# Nanobody design review: an HTH hxlR-type domain-containing protein

The target is an HTH hxlR-type domain-containing protein from Pseudomonadota.

Target sequence: MRDVLDRIGDQWSMLVLSSLWEGTKRFNELGRQIGDISKQMLSRTLRRLEQDGFVRRTVYAEVPPRVEYELTDLGRSFMEPMRALVVWADENHAAIRAARNHYQD

Starting nanobody (VHH), numbered sequentially rather than by an antibody scheme: QLQLVESGGGLVQPGGSLRLSCEASGFISSIGVVYWYRQAPGKQRELVAFIGSDGRTKYADSVKGRFTISRDNAKNTVYLQMNSLRPEDTAIYYCVTIRLVEGRLRLYWGKGTPVTVSS

Modelled complex:
Amino acid sequence: MRDVLDRIGDQWSMLVLSSLWEGTKRFNELGRQIGDISKQMLSRTLRRLEQDGFVRRTVYAEVPPRVEYELTDLGRSFMEPMRALVVWADENHAAIRAARNHYQD
Amino acid sequence: QLQLVESGGGLVQPGGSLRLSCEASGFISSIGVVYWYRQAPGKQRELVAFIGSDGRTKYADSVKGRFTISRDNAKNTVYLQMNSLRPEDTAIYYCVTIRLVEGRLRLYWGKGTPVTVSS
């Protein structure tokens, strides 16, 4: 279990998975949507996610080759608990902010 | 500036049907993934249905077999067909999307459409 959390719990993996949750994307689309990720880091993150079975990479025989990335069923199954967490954070952000302000006092 | 607008709610008798619509507006190319949530008085919001940009669907157990989610990408609209309605389906229904904007996940909620199932 710890190994899985270490591999998907980093910010780049979360952002790539979240971008692909919207649909199939090409490399440069992913980079633009995430914004501040280097091409080297994006490539490494995509390779790791593919190795672990979260992302499928498809190469279409064109000139130049067209490469697309999408979530696998395993990748999509992770997005459900992540969605729940995002909604929970939205519901509780005011309470969290109030607690933070009290601490500063 | 993405906005979601629900419509189609109203008063209906038990066993009746309603079709909700969630229309996206703003300068966007697609509505993306869409969730329907509902919130009954005094209760927390609960997930009802999901549709992905590719058309995959999932449903809460409480609505399986009665509700159908679908999309019309040309109109940037998602629909929730609600059949065999029960009083416990009474709630405000919201459509929601989650998008990655400038490296941050953002929730976009509609304002809600009320549904009342009553004799």
């Amino acid at each position: 279990m710890r190994d899985v959390l270490d591999r998907i719990g980093d910010q780049w993996s979360m952002l790539v998975l979240s971008s692909l949750w919207e649909g199939t994307k090409r490399f440069n689309e992913l980079g633009r949507q995430i914004g501040d990720i280097s091409k080297q880091m994006l490539s490494r993150t995509l390779r790791r996610l593919e190795q672990d079975g979260f992302v499928r990479r498809t190469v279409y025989a064109e000139v130049p080759p067209r490469v697309e990335y999408e979530l696998t069923d395993l990748g999509r199954s992770f997005m459900e608990p992540m969605r729940a967490l995002v909604v929970w954070a939205d519901e509780n952000h005011a309470a969290i902010r109030a607690a933070r302000n009290h601490y500063q006092d | 500036q993405l906005q979601l607008v629900e419509s189609g709610g109203g008063l209906v008798q038990p066993g009746g049907s309603l079709r909700l619509s969630c229309e996206a507006s703003g300068f966007i190319s697609s509505i993306g993934v869409v969730y329907w949530y509902r919130q009954a008085p005094g209760k927390q919001r609960e997930l009802v249905a999901f549709i992905g940009s590719d058309g995959r669907t999932k449903y809460a157990d409480s609505v399986k077999g009665r509700f159908t989610i679908s999309r019309d990408n040309a109109k940037n609209t998602v629909y929730l067909q609600m059949n065999s309605l029960r009083p416990e389906d009474t709630a405000i229904y919201y459509c929601v999307t989650i998008r990655l904007v400038e490296g941050r996940l953002r929730l976009y909620w509609g304002k809600g459409t009320p549904v009342t199932v009553s004799s």

Every structure and outcome here is a computed prediction, and none has been measured.

## Round 1: G52P and L107T

The binder's G52, in CDR2, has no stable contact with the target, while its L107, in CDR3, lies against the target's helical residues V86, V87 and D90. Together, G52P and L107T are predicted to boost binding, and this design becomes the current lead.

P52 reaches target W21, and T107 keeps only the contact with target D90. Elsewhere, binder F50 meets target E80, and binder R56 forms a salt bridge with target D73. Proline adds nonpolar surface where glycine has none, and threonine may suit an acidic neighbor better than leucine does, but neither substitution can be credited alone.

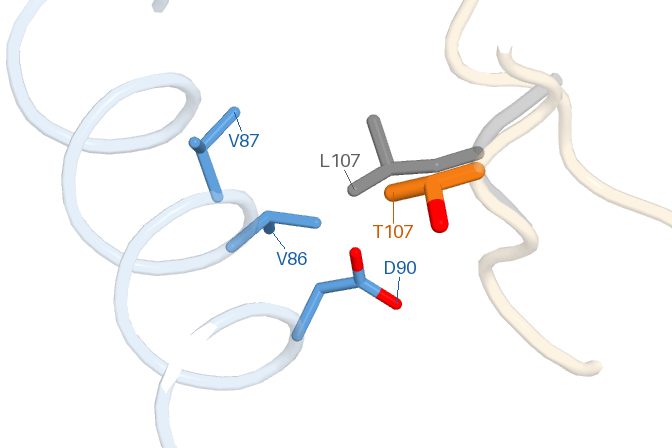
L107T beside target V86, V87 and D90, with the old side chain in gray, the new one in orange and target residues in blue. Only one of the repeated predictions is pictured each time, with dashes for its possible hydrogen bonds; the text counts only contacts that most of the models share.

## Round 2: K58N

K58, in the binder's CDR2, rests against target E80 and forms a salt bridge with it. K58N leaves predicted binding essentially unchanged, so the current lead keeps lysine.

The shorter, neutral asparagine only grazes E80. The salt bridge seems to contribute little, perhaps because water satisfies these charges about as well as they satisfy each other.

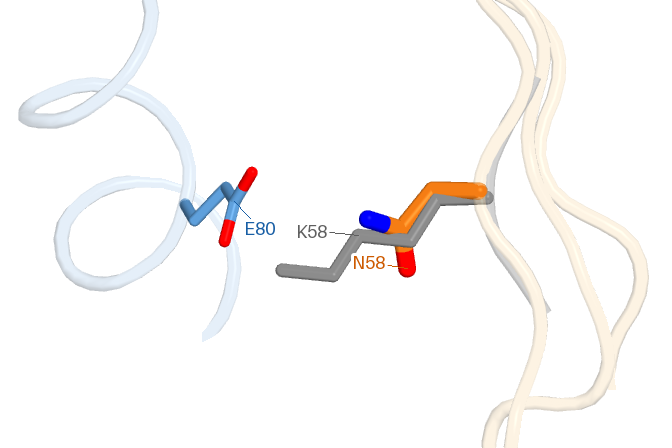
K58N next to target E80.

## Round 3: G103K

In CDR3, binder G103 makes only glancing contact with target L15, Q33 and I34. G103K is predicted to boost binding and joins the current lead.

K103 lies along target L15 and forms a salt bridge with D36, in a target loop. Lysine probably fits because it offers a hydrocarbon stem to the leucine and a positive tip to the aspartate. More distant contacts shift too: binder Y35 gains a hydrogen bond to target E80, and binder P52 moves from target W21 to R76. Binder F50 also leaves W21, and binder S53 loses its hydrogen bond to the backbone of target E22.

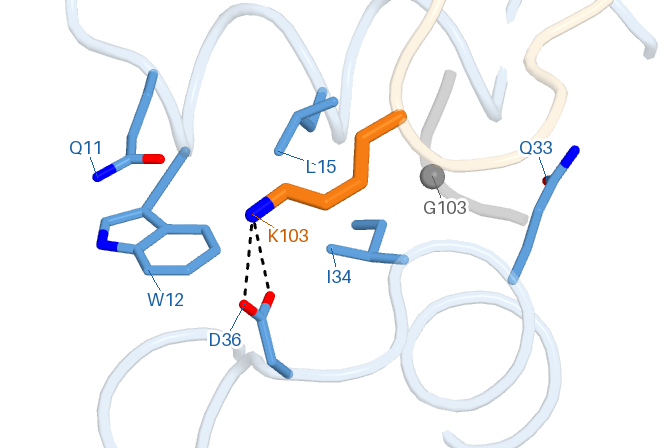
G103K among target Q11, W12, L15, Q33, I34 and D36.

## Round 4: V33F and K103G

Binder V33, in CDR1, touches target W21, and binder K103 spans target L15 and D36. The combination of V33F and K103G is predicted to diminish binding, and neither is kept.

F33 still touches W21. G103 forms a backbone-to-backbone hydrogen bond with target Q33 but gives up the lysine's contacts, and binder Y35 loses its hydrogen bonds to target W21 and E80. Given round 3, removing the lysine is a likely contributor, though the larger ring at binder position 33 may also disturb Y35.

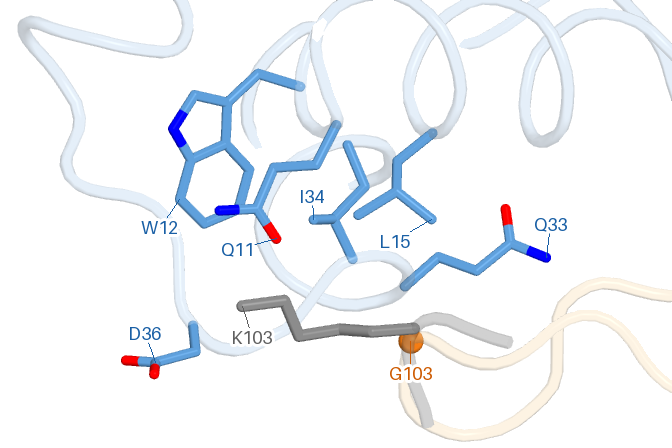
K103G with target L15, Q33, I34 and D36 among the residues drawn.

## Round 5: I98L

I98, in the binder's CDR3, sits against target W21, R83 and V86. Changing it to leucine diminishes predicted binding, and the current lead stands.

L98 holds R83 and V86 but loses W21, which binder L105 also leaves. Binder Y35 and P52 lose their packing against target E80 and R76, respectively, while binder S53 regains its bond to the target E22 backbone. Since the two side chains are the same size, shape is the likely cause: isoleucine branches nearer the backbone and may better fill the space beside W21.

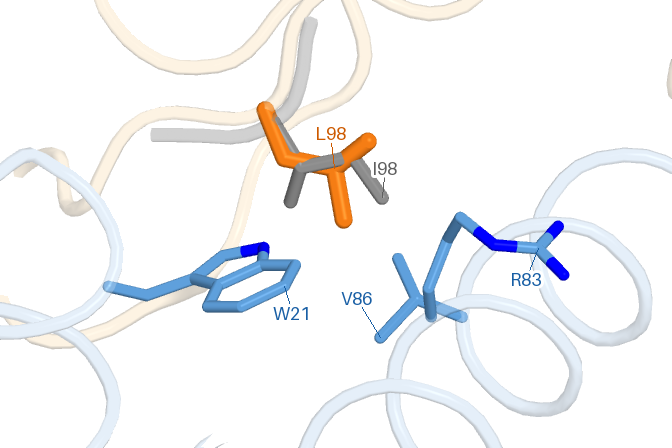
I98L against target W21, R83 and V86.

## Round 6: L100F

Binder L100, in CDR3, nestles among the target's helical residues L15, S18, S19 and Q33, and its backbone hydrogen-bonds to target E22 and Q33. L100F is predicted to diminish binding sharply and is set aside.

F100 retains only L15, and the backbone bonds disappear. Binder Y35 also parts from target E80, and binder P52 from target R76. The rigid ring may be a poor match for a site that accommodates leucine.

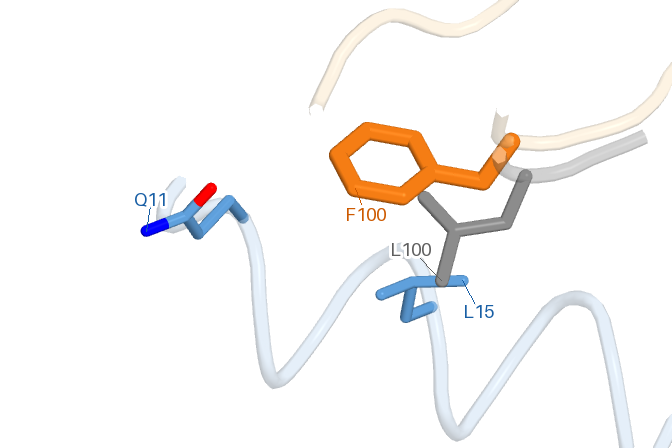
L100F near target Q11 and L15, with the old binder laid onto the new pose.

## Round 7: P52W

In the current lead, the binder's CDR2 residue P52 touches only target R76. A large boost in binding is predicted for P52W, which is carried forward.

W52 keeps R76 and extends to target W21, L71 and M79. Its broad indole ring probably covers a mostly hydrophobic patch that proline cannot span. Binder R56 now lies against target R76 despite their like charges, and binder K58 packs closer to target E80. Hydrogen bonds from binder Y35 to target E80 and from binder D54 to target T24 are lost, so neither appears essential.

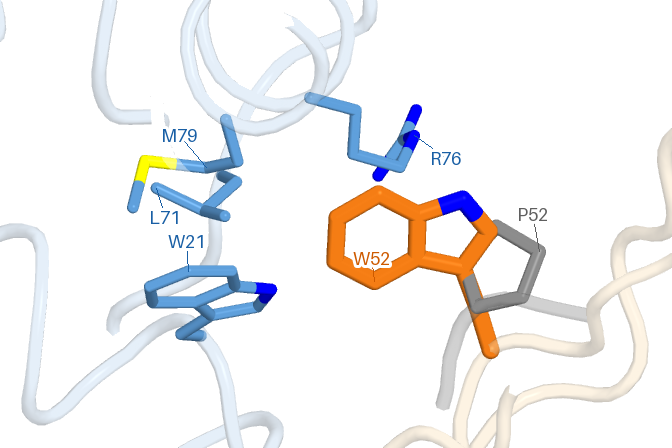
P52W amid target W21, L71, R76 and M79.

## Round 8: L105V

Binder L105, in CDR3, contacts target S18, W21 and V86. With L105V, predicted binding stays about level, and the current lead retains leucine.

V105 reaches only V86, and binder I98 loses its own contact with that residue. That these losses cost so little suggests that leucine's extra reach is not a major support for the interface.

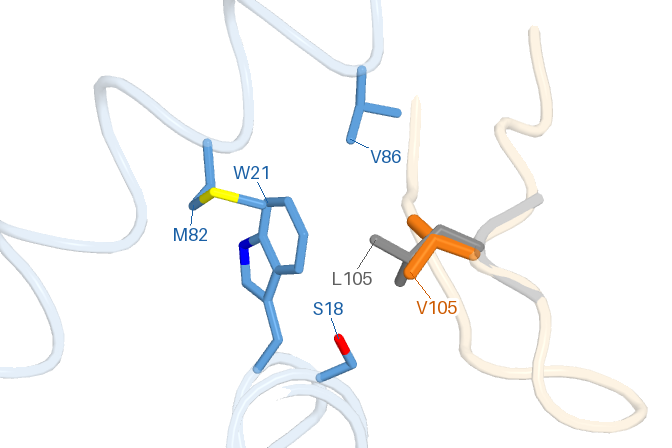
L105V alongside target S18, W21, M82 and V86.

## Round 9: W52G and L100F

Binder W52 covers target W21, L71, R76 and M79, while binder L100 occupies the site formed by target L15, S18, S19 and Q33. Pairing W52G with L100F is predicted to diminish binding greatly, and the current lead is unchanged.

G52 makes no lasting contact. Binder Y35 loses its hydrogen bond to target W21, and binder F50 and K58 no longer press against target E80. This time F100 keeps leucine's contacts and backbone bonds, and also rests against target E22. Uncovering the tryptophan's patch is a plausible cost, but L100F is unfavorable alone in round 6, so both may contribute.

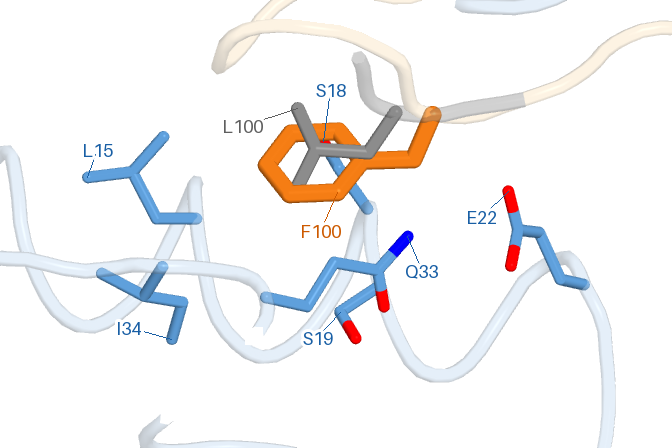
L100F among target L15, S18, S19, E22, Q33 and I34.

## Round 10: Y35F and L100S

Y35, in the binder's CDR1, hydrogen-bonds to target W21 and leans on target R83; binder L100 fills its site beside target L15 and S19. Y35F with L100S strongly diminishes predicted binding, so both are dropped.

F35 touches target M79 and R83 but has no hydroxyl for the hydrogen bond. S100 keeps only the backbone bond to target Q33, and binder K103 leaves target L15. New contacts, including binder F50 with target M79, do not compensate. Serine is probably too small and polar to replace leucine, although its effect cannot be separated from that of Y35F.

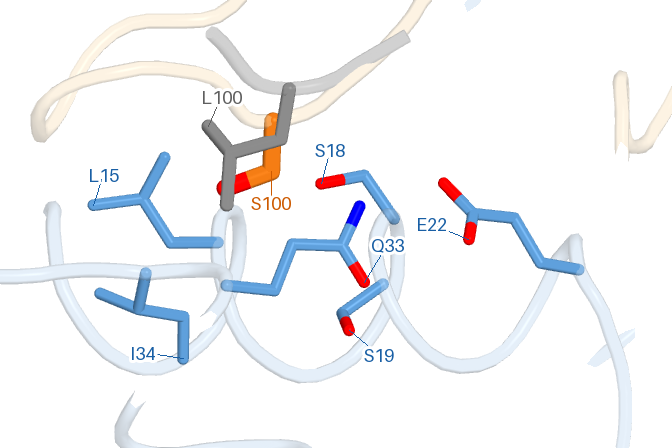
L100S beside target L15, S18, S19, E22, Q33 and I34.

## Round 11: L100F

The substitution from round 6 is now made in a lead containing W52, where binder L100 still contacts target L15, S18, S19 and Q33. Again it is predicted to diminish binding steeply, and leucine stays.

F100 preserves those contacts and the backbone bonds, and adds target I34. Binder D54 gains a salt bridge with target R76, while binder R99 and K103 lose their packing against target E22 and L15, respectively. These changes do not explain so large a drop. The ring may strain the surrounding loop even when it appears to fit.

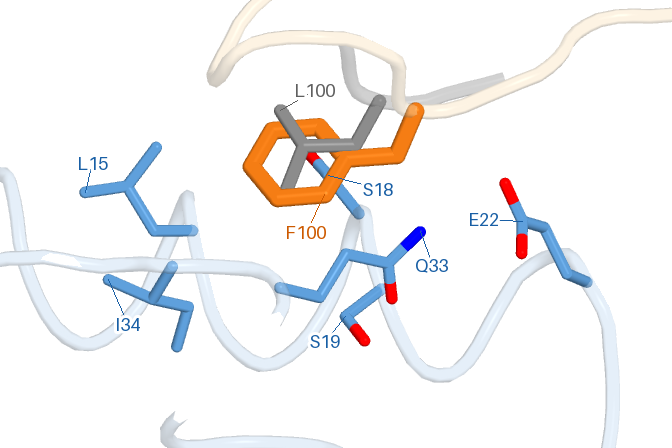
L100F with target L15, S18, S19, E22, Q33 and I34 around it.

## Round 12: R99K and L100G

Binder R99, in CDR3, lies against target E22 and forms a salt bridge with it; its neighbor L100 contacts target L15, S18, S19 and Q33. Together, R99K and L100G greatly diminish predicted binding, and neither enters the current lead.

K99 keeps the salt bridge, but G100 scarcely reaches L15 and loses the backbone bonds. Binder W52 also slips off target L71 and R76, gaining a hydrogen bond to the target W21 backbone. Glycine likely empties the leucine's site and loosens CDR3, though R99K may share the cost.

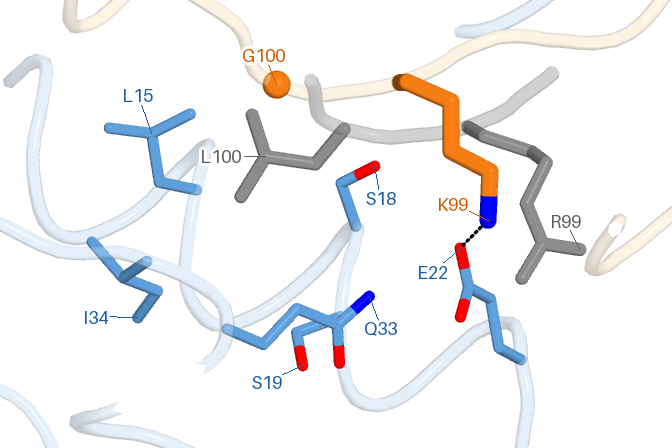
L100G and R99K near target L15, S18, S19, E22, Q33 and I34.

## Round 13: W52S and S53F

In CDR2, binder W52 spans target W21, L71, R76 and M79, whereas binder S53 just brushes target E22 and G23. W52S plus S53F is predicted to diminish binding severely, and the current lead holds.

S52 finds no consistent partner, F53 settles against G23, and binder K58 loses its contact and salt bridge with target E80. An aromatic ring one position along does not reach the tryptophan's patch, which is probably why it fails to compensate.

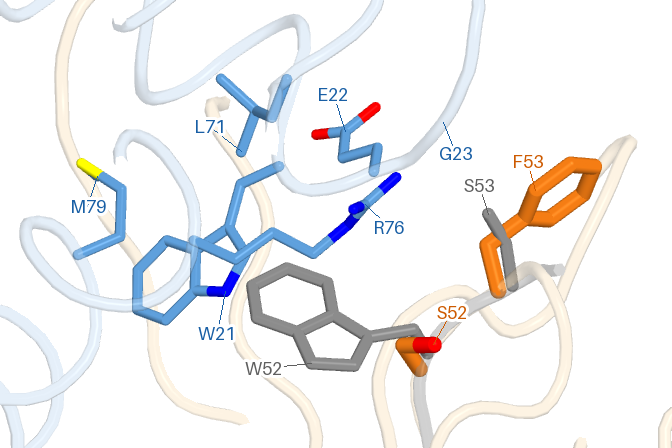
W52S and S53F with target W21, E22, G23, L71, R76 and M79.

## Round 14: W52V and L105F

Binder W52 covers the patch around target L71 and M79, and binder L105 touches target S18, W21 and V86. The prediction for W52V with L105F is much diminished binding, so the pair is discarded.

V52 contacts only target E22. F105 meets target M14, S18, M82 and V86, and binder R45 gains a salt bridge with target E91. However, binder I98 loses target W21, and framework residue Y37 loses target V87. Like glycine and serine, valine seems too small to replace tryptophan, but the part played by L105F is unresolved.

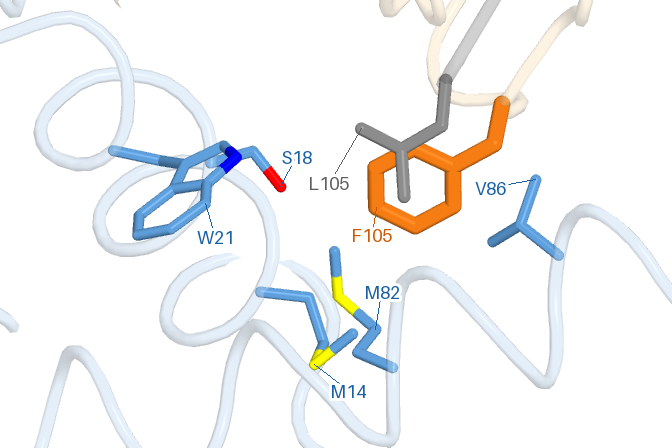
L105F among target M14, S18, W21, M82 and V86.

## Round 15: L100D

Binder L100 presents a nonpolar side chain to target L15, S18, S19 and Q33, with its backbone bonded to target E22 and Q33. L100D is predicted to diminish binding drastically and is not kept.

The binder cannot be placed reliably on the target, so its new contacts are unknown. On general chemical grounds, a negative charge beside hydrophobic L15 and near acidic E22 is likely to be costly.

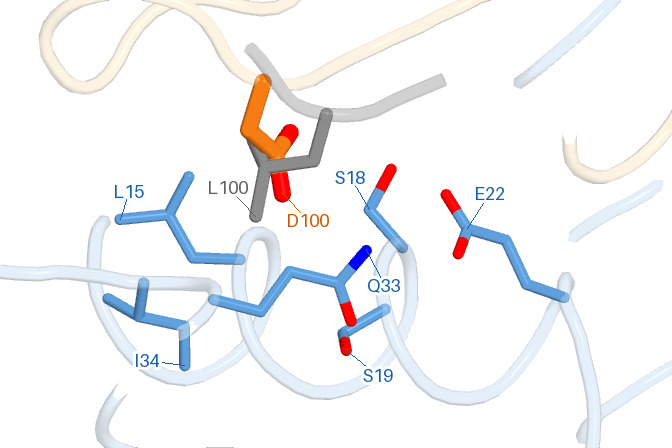
L100D with target L15, S18, S19, E22, Q33 and I34.

## Round 16: V33F and L105F

Binder V33 and L105 both touch target W21, and L105 also reaches target S18 and V86. Replacing both with phenylalanine is predicted to diminish binding by a wide margin, leaving the current lead in place.

Both rings keep the old contacts, and F105 adds target M82. Binder Y35, however, loses its hydrogen bond to W21, as it does in the other round containing V33F, and binder L100 loses target S19. Crowding around W21 is a plausible cause, though neither substitution is tested alone.

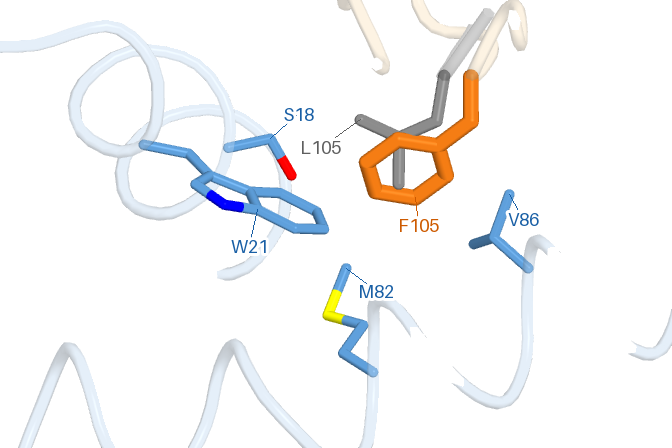
L105F beside target S18, W21, M82 and V86.

## The final design: G52W, G103K and L107T

The best design is the lead from round 7, which carries G52W, G103K and L107T relative to the start. Together they are predicted to boost binding greatly, and the interface is modelled with confidence.

Final sequence: QLQLVESGGGLVQPGGSLRLSCEASGFISSIGVVYWYRQAPGKQRELVAFIWSDGRTKYADSVKGRFTISRDNAKNTVYLQMNSLRPEDTAIYYCVTIRLVEKRLRTYWGKGTPVTVSS

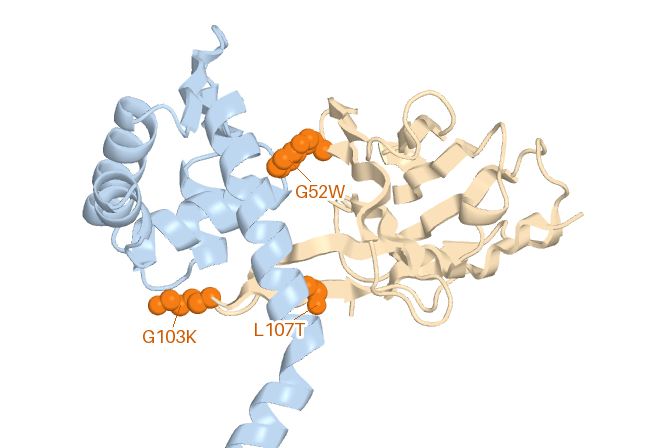
The final complex, with the target in pale blue, the binder in pale orange and the side chains that differ from the start as orange spheres.

## What this target wants from a binder

The predictions most clearly favor tryptophan at binder position 52, covering target W21, L71, R76 and M79, and leucine at binder position 100, fitted against target L15, S18, S19 and Q33. They also favor lysine at 103, reaching past target L15 to D36, and isoleucine over leucine at 98, beside target W21.

The evidence is less direct for binder V33, Y35 and T107, which change only alongside other residues. The favored design has a small side chain at 33, with hydroxyls at 35 and 107 that hydrogen-bond to target W21 and D90, respectively. Binder positions 58 and 105 look more forgiving, tolerating asparagine and valine.

The predictions argue against small residues at 52 and against phenylalanine or aspartate at 100, where serine and glycine also fare poorly in paired substitutions. Designs with phenylalanine at 33 or 105 are likewise disfavored. Added bulk appears to help where it covers an open patch, while at sites already filled, the predictions favor keeping the existing shape.